Biochemist: What are we starting from?

Structural biologist: The target is pantetheine-phosphate adenylyltransferase from Bacillaceae: MKAIYPGSFDPITNGHIDIINRASEFFNEILVAGLVNSKKQYLFSTEERRQLIEQSFKDNKKVKVDTFEGLLVDYMKEHNYRAIIKGLRTVTD

The binder is a nanobody, numbered sequentially along its chain: QVQLVESGGGLVQPGGSLRLSCAASGFTSSILWTYWVRQAPGKGPEWLSHMRYDSNDGKYTDSVKGRFTISRDNAKNTLYLQMNSLKPDDTAVYYCVAFVPGSRARTYWGQGTQVTVSS

Modelled complex:
């Protein structure tokens, strides 16, 4: 079973890494999907964010990395993802 | 024992300058990225600047661009943040952060050094 973990990852944090590593115990594949919004300024470039994610899960065959622009639901339909990993932390509570 | 130790903070008048140092020790794995992060009272962390460990090019958030300069001395295993034209809004605890890649990567944080900009 495969899942997607969408986010800005500007940059990826220990919290993100811990969530993804825990989720990898339940899913055969996790796509860490970097959102690209052309109207948003990011501190880290798209390539820097991708590199940081890749370097966070070196040699982990379960973790795939991609970036996309547009609606998450459209991306999931196009790439056959049906499960979303949500963060366990809520900073607005 | 992995350790990052910041120094060079203090009280300075608006328009003044400080240079922060971050001495790294005990790392048996390669550091790949280094960051400076600050946290003002009652606020969340703000990533100010970052640099790849094998590059001389730094990146900066807009609020410090042109005023702050990240640099590194490989012989001393030390990261620096030169802060010029300091403003009261720059008052915060400043942290040095190191990213160590791997199959289970980790970022390491120093203890922080206080910078206070006040007349």
């Amino acid at each position: 079973m495969k899942a997607i973990y969408p986010g800005s990852f500007d940059p990826i944090t220990n919290g993100h890494i811990d969530i993804i590593n825990r989720a990898s115990e339940f899913f055969n594949e996790i796509l860490v999907a970097g959102l690209v919004n052309s109207k948003k300024q990011y501190l880290f470039s798209t390539e820097e964010r991708r590199q940081l994610i890749e370097q966070s899960f070196k040699d982990n065959k379960k973790v795939k990395v991609d970036t996309f622009e547009g609606l998450l639901v459209d991306y999931m339909k196009e790439h056959n993802y049906r499960a979303i990993i949500k963060g366990l932390r809520t900073v607005t509570d | 024992q992995v350790q990052l130790v910041e120094s060079g903070g203090g009280l300075v008048q608006p328009g003044g300058s400080l240079r922060l140092s971050c001495a790294a020790s005990g790392f048996t794995s390669s550091i790949l990225w280094t960051y400076w992060v600050r946290q003002a009272p009652g606020k969340g962390p703000e990533w100010l600047s970052h640099m790849r460990y094998d590059s001389n090019d730094g990146k900066y958030t807009d609020s410090v661009k042109g005023r702050f300069t990240i640099s590194r001395d490989n012989a001393k295993n030390t990261l620096y943040l030169q802060m010029n034209s300091l403003k009261p809004d720059d008052t915060a605890v400043y942290y040095c952060v190191a990213f160590v890649p791997g199959s289970r990567a980790r970022t390491y944080w120093g203890q922080g050094t206080q910078v206070t900009v006040s007349s």

The structures are modeled, so every effect on binding is a prediction, not a measurement. The nanobody's CDR1 and CDR2 meet the target's helix carrying E48, Q51, L52 and Q55, along with loop residues P11, L43 and F44. CDR3 reaches from target Q55 and S56 across to N14, D18 and N21.

Biochemist: The first round puts K59Y into the nanobody's CDR2. What happens?

Structural biologist: It is predicted to bind worse. Binder K59 forms a salt bridge with target E48, whereas tyrosine only grazes E48 and L43. The missing positive charge probably explains the loss.

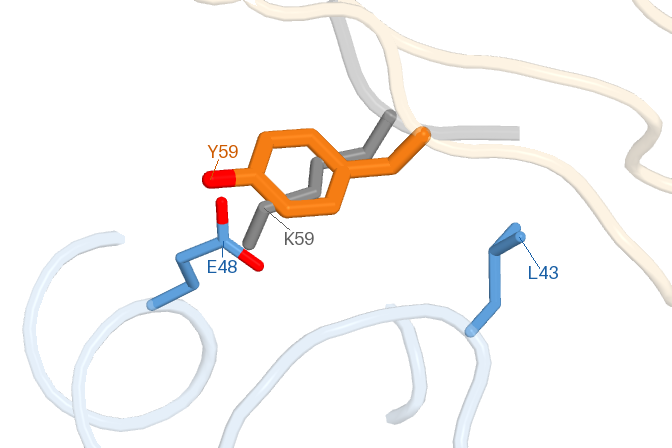
K59Y beside target L43 and E48, with the old side chain gray, the new one orange and target residues blue. In every panel, a dashed line is a polar contact in that particular model; the text goes by what most predictions agree on, which may be fewer bonds.

Biochemist: What about R52F in CDR2 with R104T in CDR3?

Structural biologist: The pair is far less likely to bind, by the model. Binder R52 hydrogen-bonds to target Q51, and R104 rests against target N21. The variant has no reliable placement, so I can't describe new contacts or divide the blame.

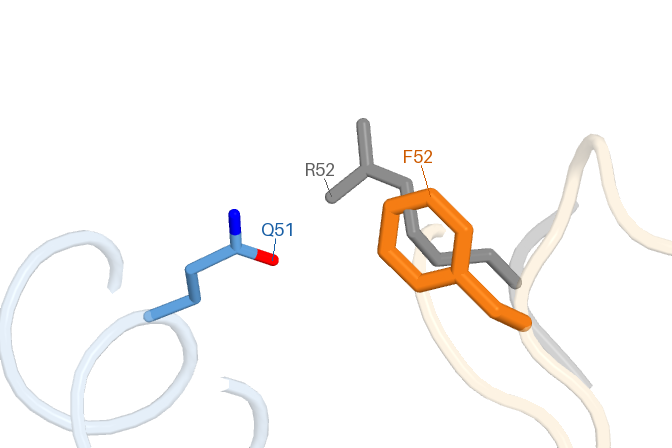
R52F with target Q51.

Biochemist: And R52H together with G102D?

Structural biologist: Predicted affinity is much lower. Histidine loses the bond to target Q51. Binder D102 makes a salt bridge with target K58, replacing glycine's backbone bonds to Q55 and K58. Binder R106 also shifts from target N14 and D18 toward I17, S56 and D59. Either substitution could be responsible, but new salt bridges don't guarantee a better design.

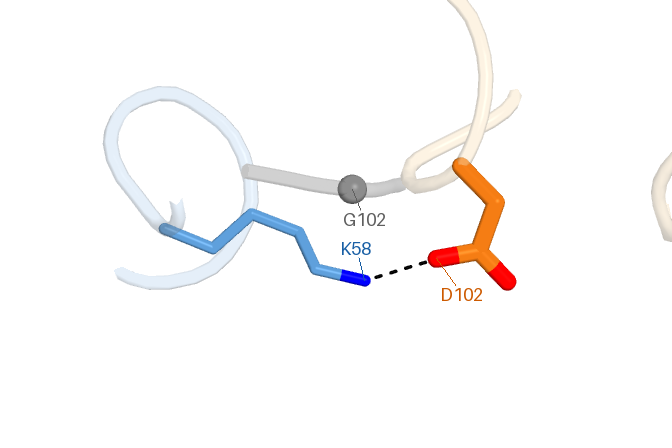
G102D with target K58, the old binder laid onto the new pose.

Biochemist: How does H50L in CDR2 fare?

Structural biologist: It underperforms badly in silico. Binder H50 lies against target L43 and F44 while hydrogen-bonding to E48. Leucine leaves the pose uncertain; presumably its hydrophobic bulk can't replace a flat ring that also offers a polar bond.

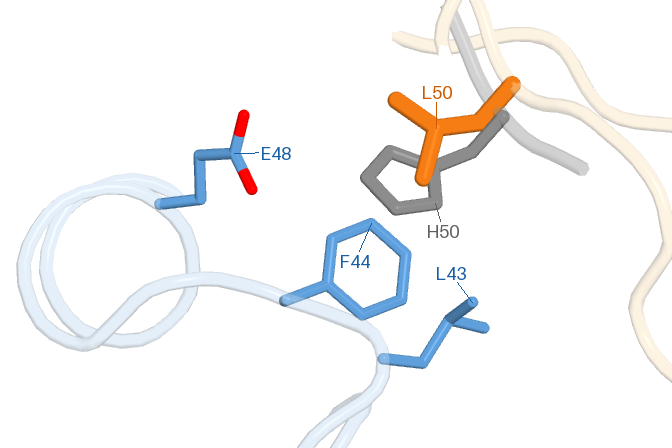
H50L with target L43, F44 and E48.

Biochemist: What does S103M do in CDR3?

Structural biologist: Predicted affinity is lower. Serine only brushes target S56, F57 and K58, while the methionine variant gains a backbone hydrogen bond to D59. Those contacts don't explain the decline.

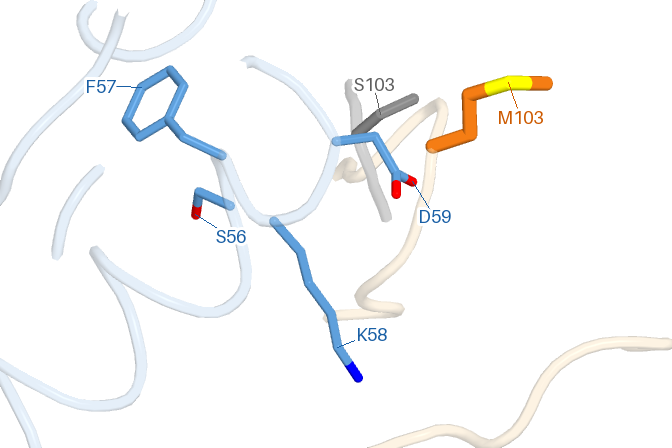
S103M with target S56, F57, K58 and D59.

Biochemist: And Y35Q in CDR1?

Structural biologist: That is less likely to bind, by the model. Tyrosine covers target P11 and F44, but glutamine keeps only F44, suggesting that this hydrophobic patch suits a broad ring. Elsewhere, binder T107 loses a hydrogen bond to target N14, and S103 gains a backbone bond to target D59.

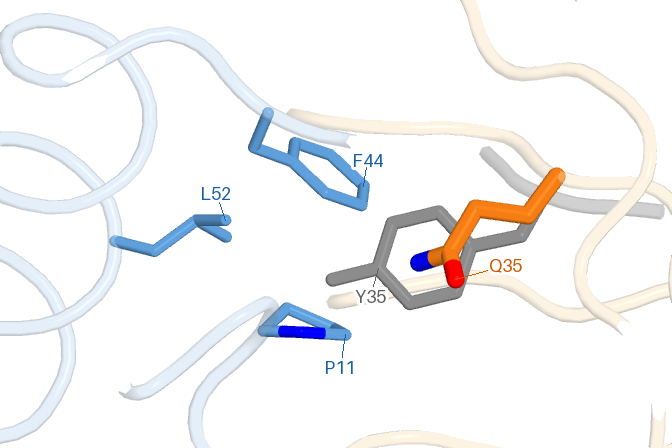
Y35Q with target P11, F44 and L52.

Biochemist: Suppose H50Q, S103W and R106K go in together.

Structural biologist: The combination is predicted to bind far worse. No dependable pose emerges. It alters binder H50, the lightly engaged S103, and R106, which touches target N14 and pairs with D18. I can't single one out, although both replacements of H50 accompany large losses.

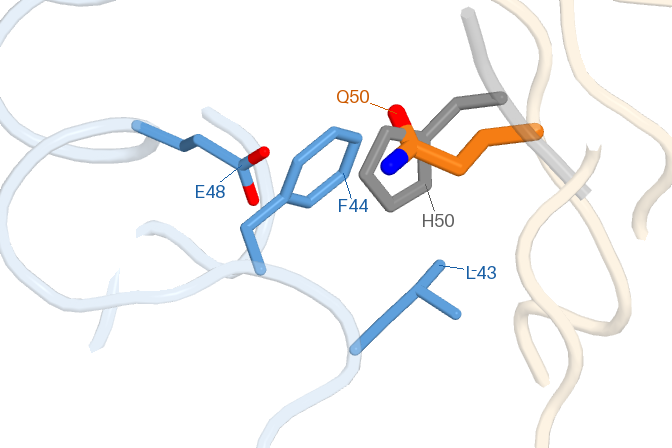
H50Q with target L43, F44 and E48.

Biochemist: What comes of W33Y in CDR1?

Structural biologist: It outperforms the starting design in silico and becomes the best design so far. Tyrosine keeps tryptophan's contacts with target E48 and L52 and adds a hydrogen bond to Q51, though framework W47 loses touch with target L43. A ring with a hydroxyl seems to suit this partly polar helix face.

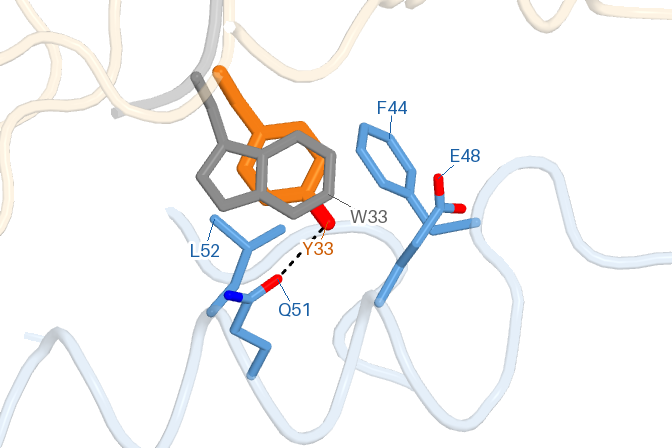
W33Y with target F44, E48, Q51 and L52.

Biochemist: From there, what about L32I with Y33W?

Structural biologist: Predicted affinity is much lower. Binder L32 sits against target Q51 and Q55, but isoleucine only skims Q55. Tryptophan keeps E48 and L52, adds F44, and hydrogen-bonds to Q55 instead of Q51. Since the starting design tolerates tryptophan, isoleucine's branching near the backbone may contribute to the loss.

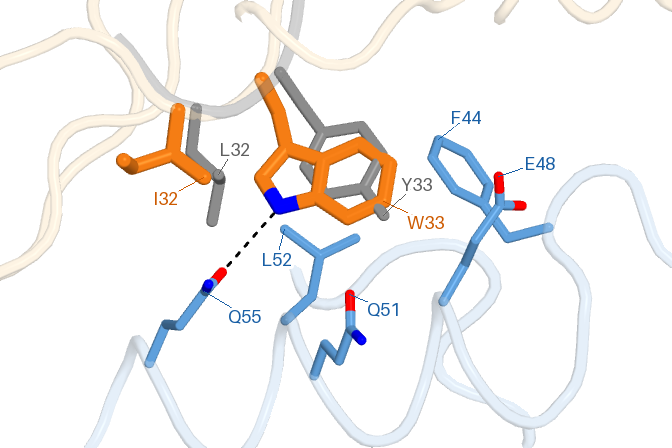
Y33W and L32I with target F44, E48, Q51, L52 and Q55.

Biochemist: How about A105T in CDR3?

Structural biologist: The design is predicted to bind worse, so Y33 remains our only change. Threonine keeps alanine's contact with target S56, touches Q55 and hydrogen-bonds to its backbone. However, binder L32 loses Q55 and S103 loses its packing against target D59, which may outweigh the gain.

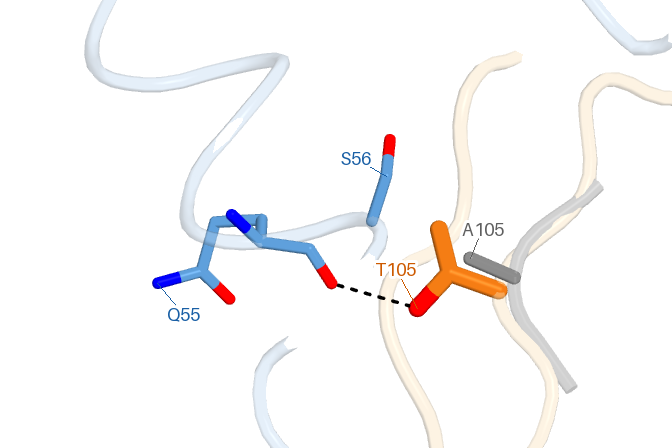
A105T with target Q55 and S56.

Biochemist: And S103R?

Structural biologist: Predicted affinity is about the same, and it isn't kept. In this background, serine touches target D59 and bonds to it through the backbone. Arginine makes only glancing contact, with no salt bridge despite the opposite charges.

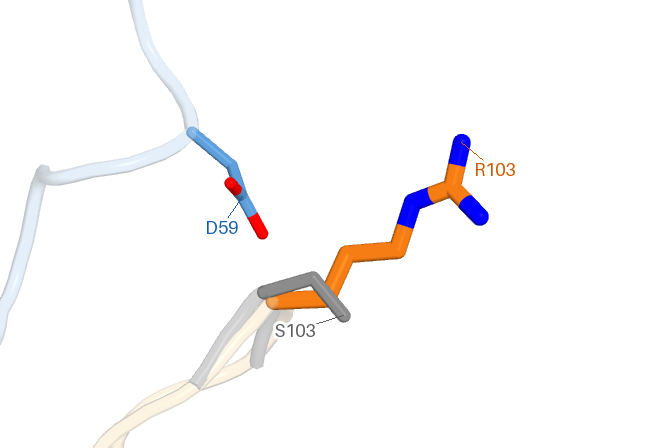
S103R with target D59.

Biochemist: What happens with R106Y and T107A in CDR3?

Structural biologist: They underperform in silico. Tyrosine still touches target N14 but loses arginine's hydrogen bond to it and the salt bridge with D18. Alanine keeps the backbone bond to N14 but lacks threonine's side-chain bond. Either polar loss could matter.

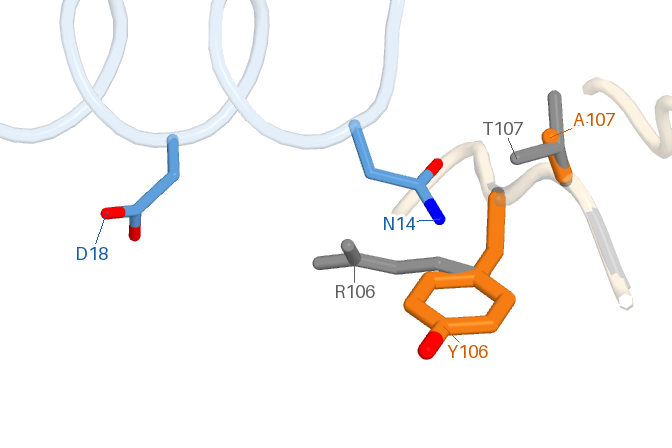
R106Y and T107A with target N14 and D18.

Biochemist: And L32P with G102S?

Structural biologist: That variant is much less likely to bind, by the model. It can't be placed with confidence. Binder L32 normally meets target Q51 and Q55, while G102 now lightly touches Q55, K58 and D59. Adding proline or removing glycine restricts the backbone, so either might distort its loop.

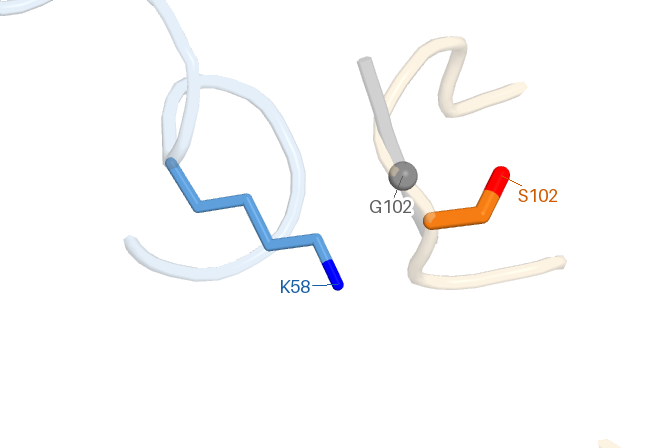
G102S with target K58.

Biochemist: What does S103R do alongside T107N?

Structural biologist: The pair is predicted to bind better and becomes the best design so far. Arginine keeps serine's backbone bond to target D59 without its packing. Asparagine, like threonine, bonds to target N14 through both backbone and side chain. S103R alone is neutral, which points to T107N or the pairing, though the contacts don't reveal why.

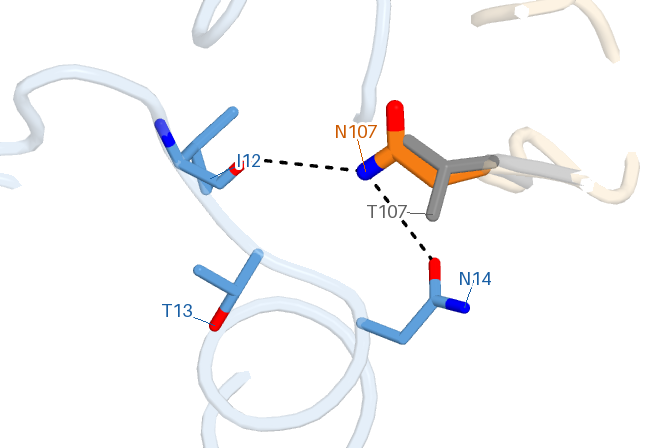
T107N with target I12, T13 and N14.

Biochemist: Onto that go T34S in CDR1, with P101V and A105T in CDR3. The result?

Structural biologist: Predicted affinity is higher, and all three carry forward. Neither residue at binder position 34 contacts the target steadily. Valine extends proline's contact with target Q55 to K58, and threonine covers Q55 as well as S56. Binder R52 gains contact with target E48, and G102 a backbone bond to K58. Meanwhile, binder F99 loses target S56, R103 its bond to D59, and N107 its side-chain bond to N14. No substitution earns sole credit, but A105T hurts on its own earlier, so context seems to matter.

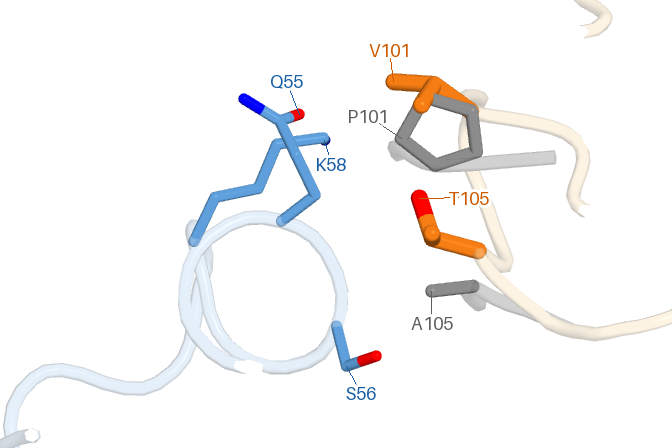
A105T and P101V with target Q55, S56 and K58.

Biochemist: And K59R with R103K?

Structural biologist: The model finds essentially no change, so neither is kept. Binder R59 preserves the salt bridge with target E48 and adds a hydrogen bond to the L43 backbone. Lysine at 103, like arginine, hardly reaches target D59. Both swaps conserve charge, which may explain the tolerance.

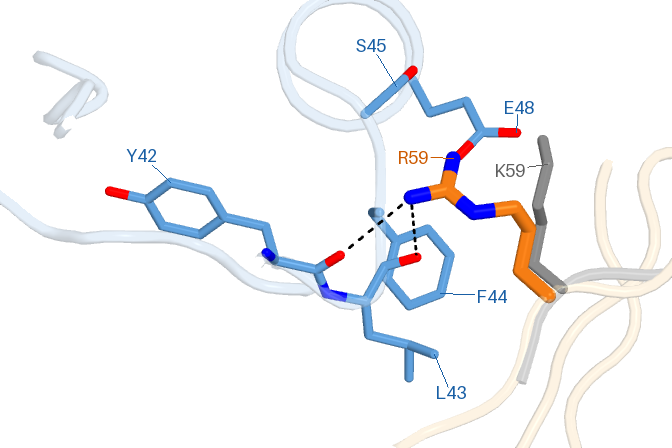
K59R with target Y42, L43, F44, S45 and E48.

Biochemist: Which design comes out best overall?

Structural biologist: The one carrying W33Y, T34S, P101V, S103R, A105T and T107N: QVQLVESGGGLVQPGGSLRLSCAASGFTSSILYSYWVRQAPGKGPEWLSHMRYDSNDGKYTDSVKGRFTISRDNAKNTLYLQMNSLKPDDTAVYYCVAFVVGRRTRNYWGQGTQVTVSS

It is predicted to bind far better than the starting design, with a confidently modeled interface.

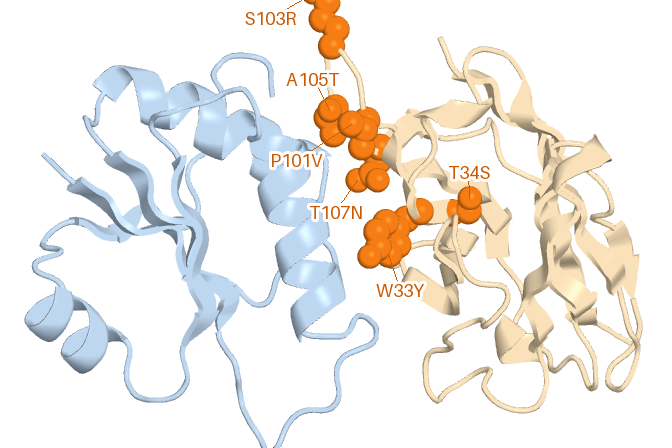
The final complex, with the target pale blue, the binder pale orange and side chains that differ from the start as orange spheres.

Biochemist: So what does this target want from a binder?

Structural biologist: The predictions favor aromatic rings over its hydrophobic patches: binder Y35 against target P11 and F44, and Y33 against F44 and L52, with a hydroxyl for Q51. Binder W47 and F99 add cover, though neither is varied. Target E48 suits a positive charge at binder position 59 and histidine at 50.

With less certainty, since these changes come in groups, they favor keeping binder L32, R52, G102 and R106, the last paired with target D18. Asparagine at 107 suits the target's I12 and N14, while valine at 101 and threonine at 105 together cover Q55, S56 and K58.

They argue against removing the charge at 59, losing the rings at 35 or 50, putting methionine at 103, or assuming that an extra contact means a better design.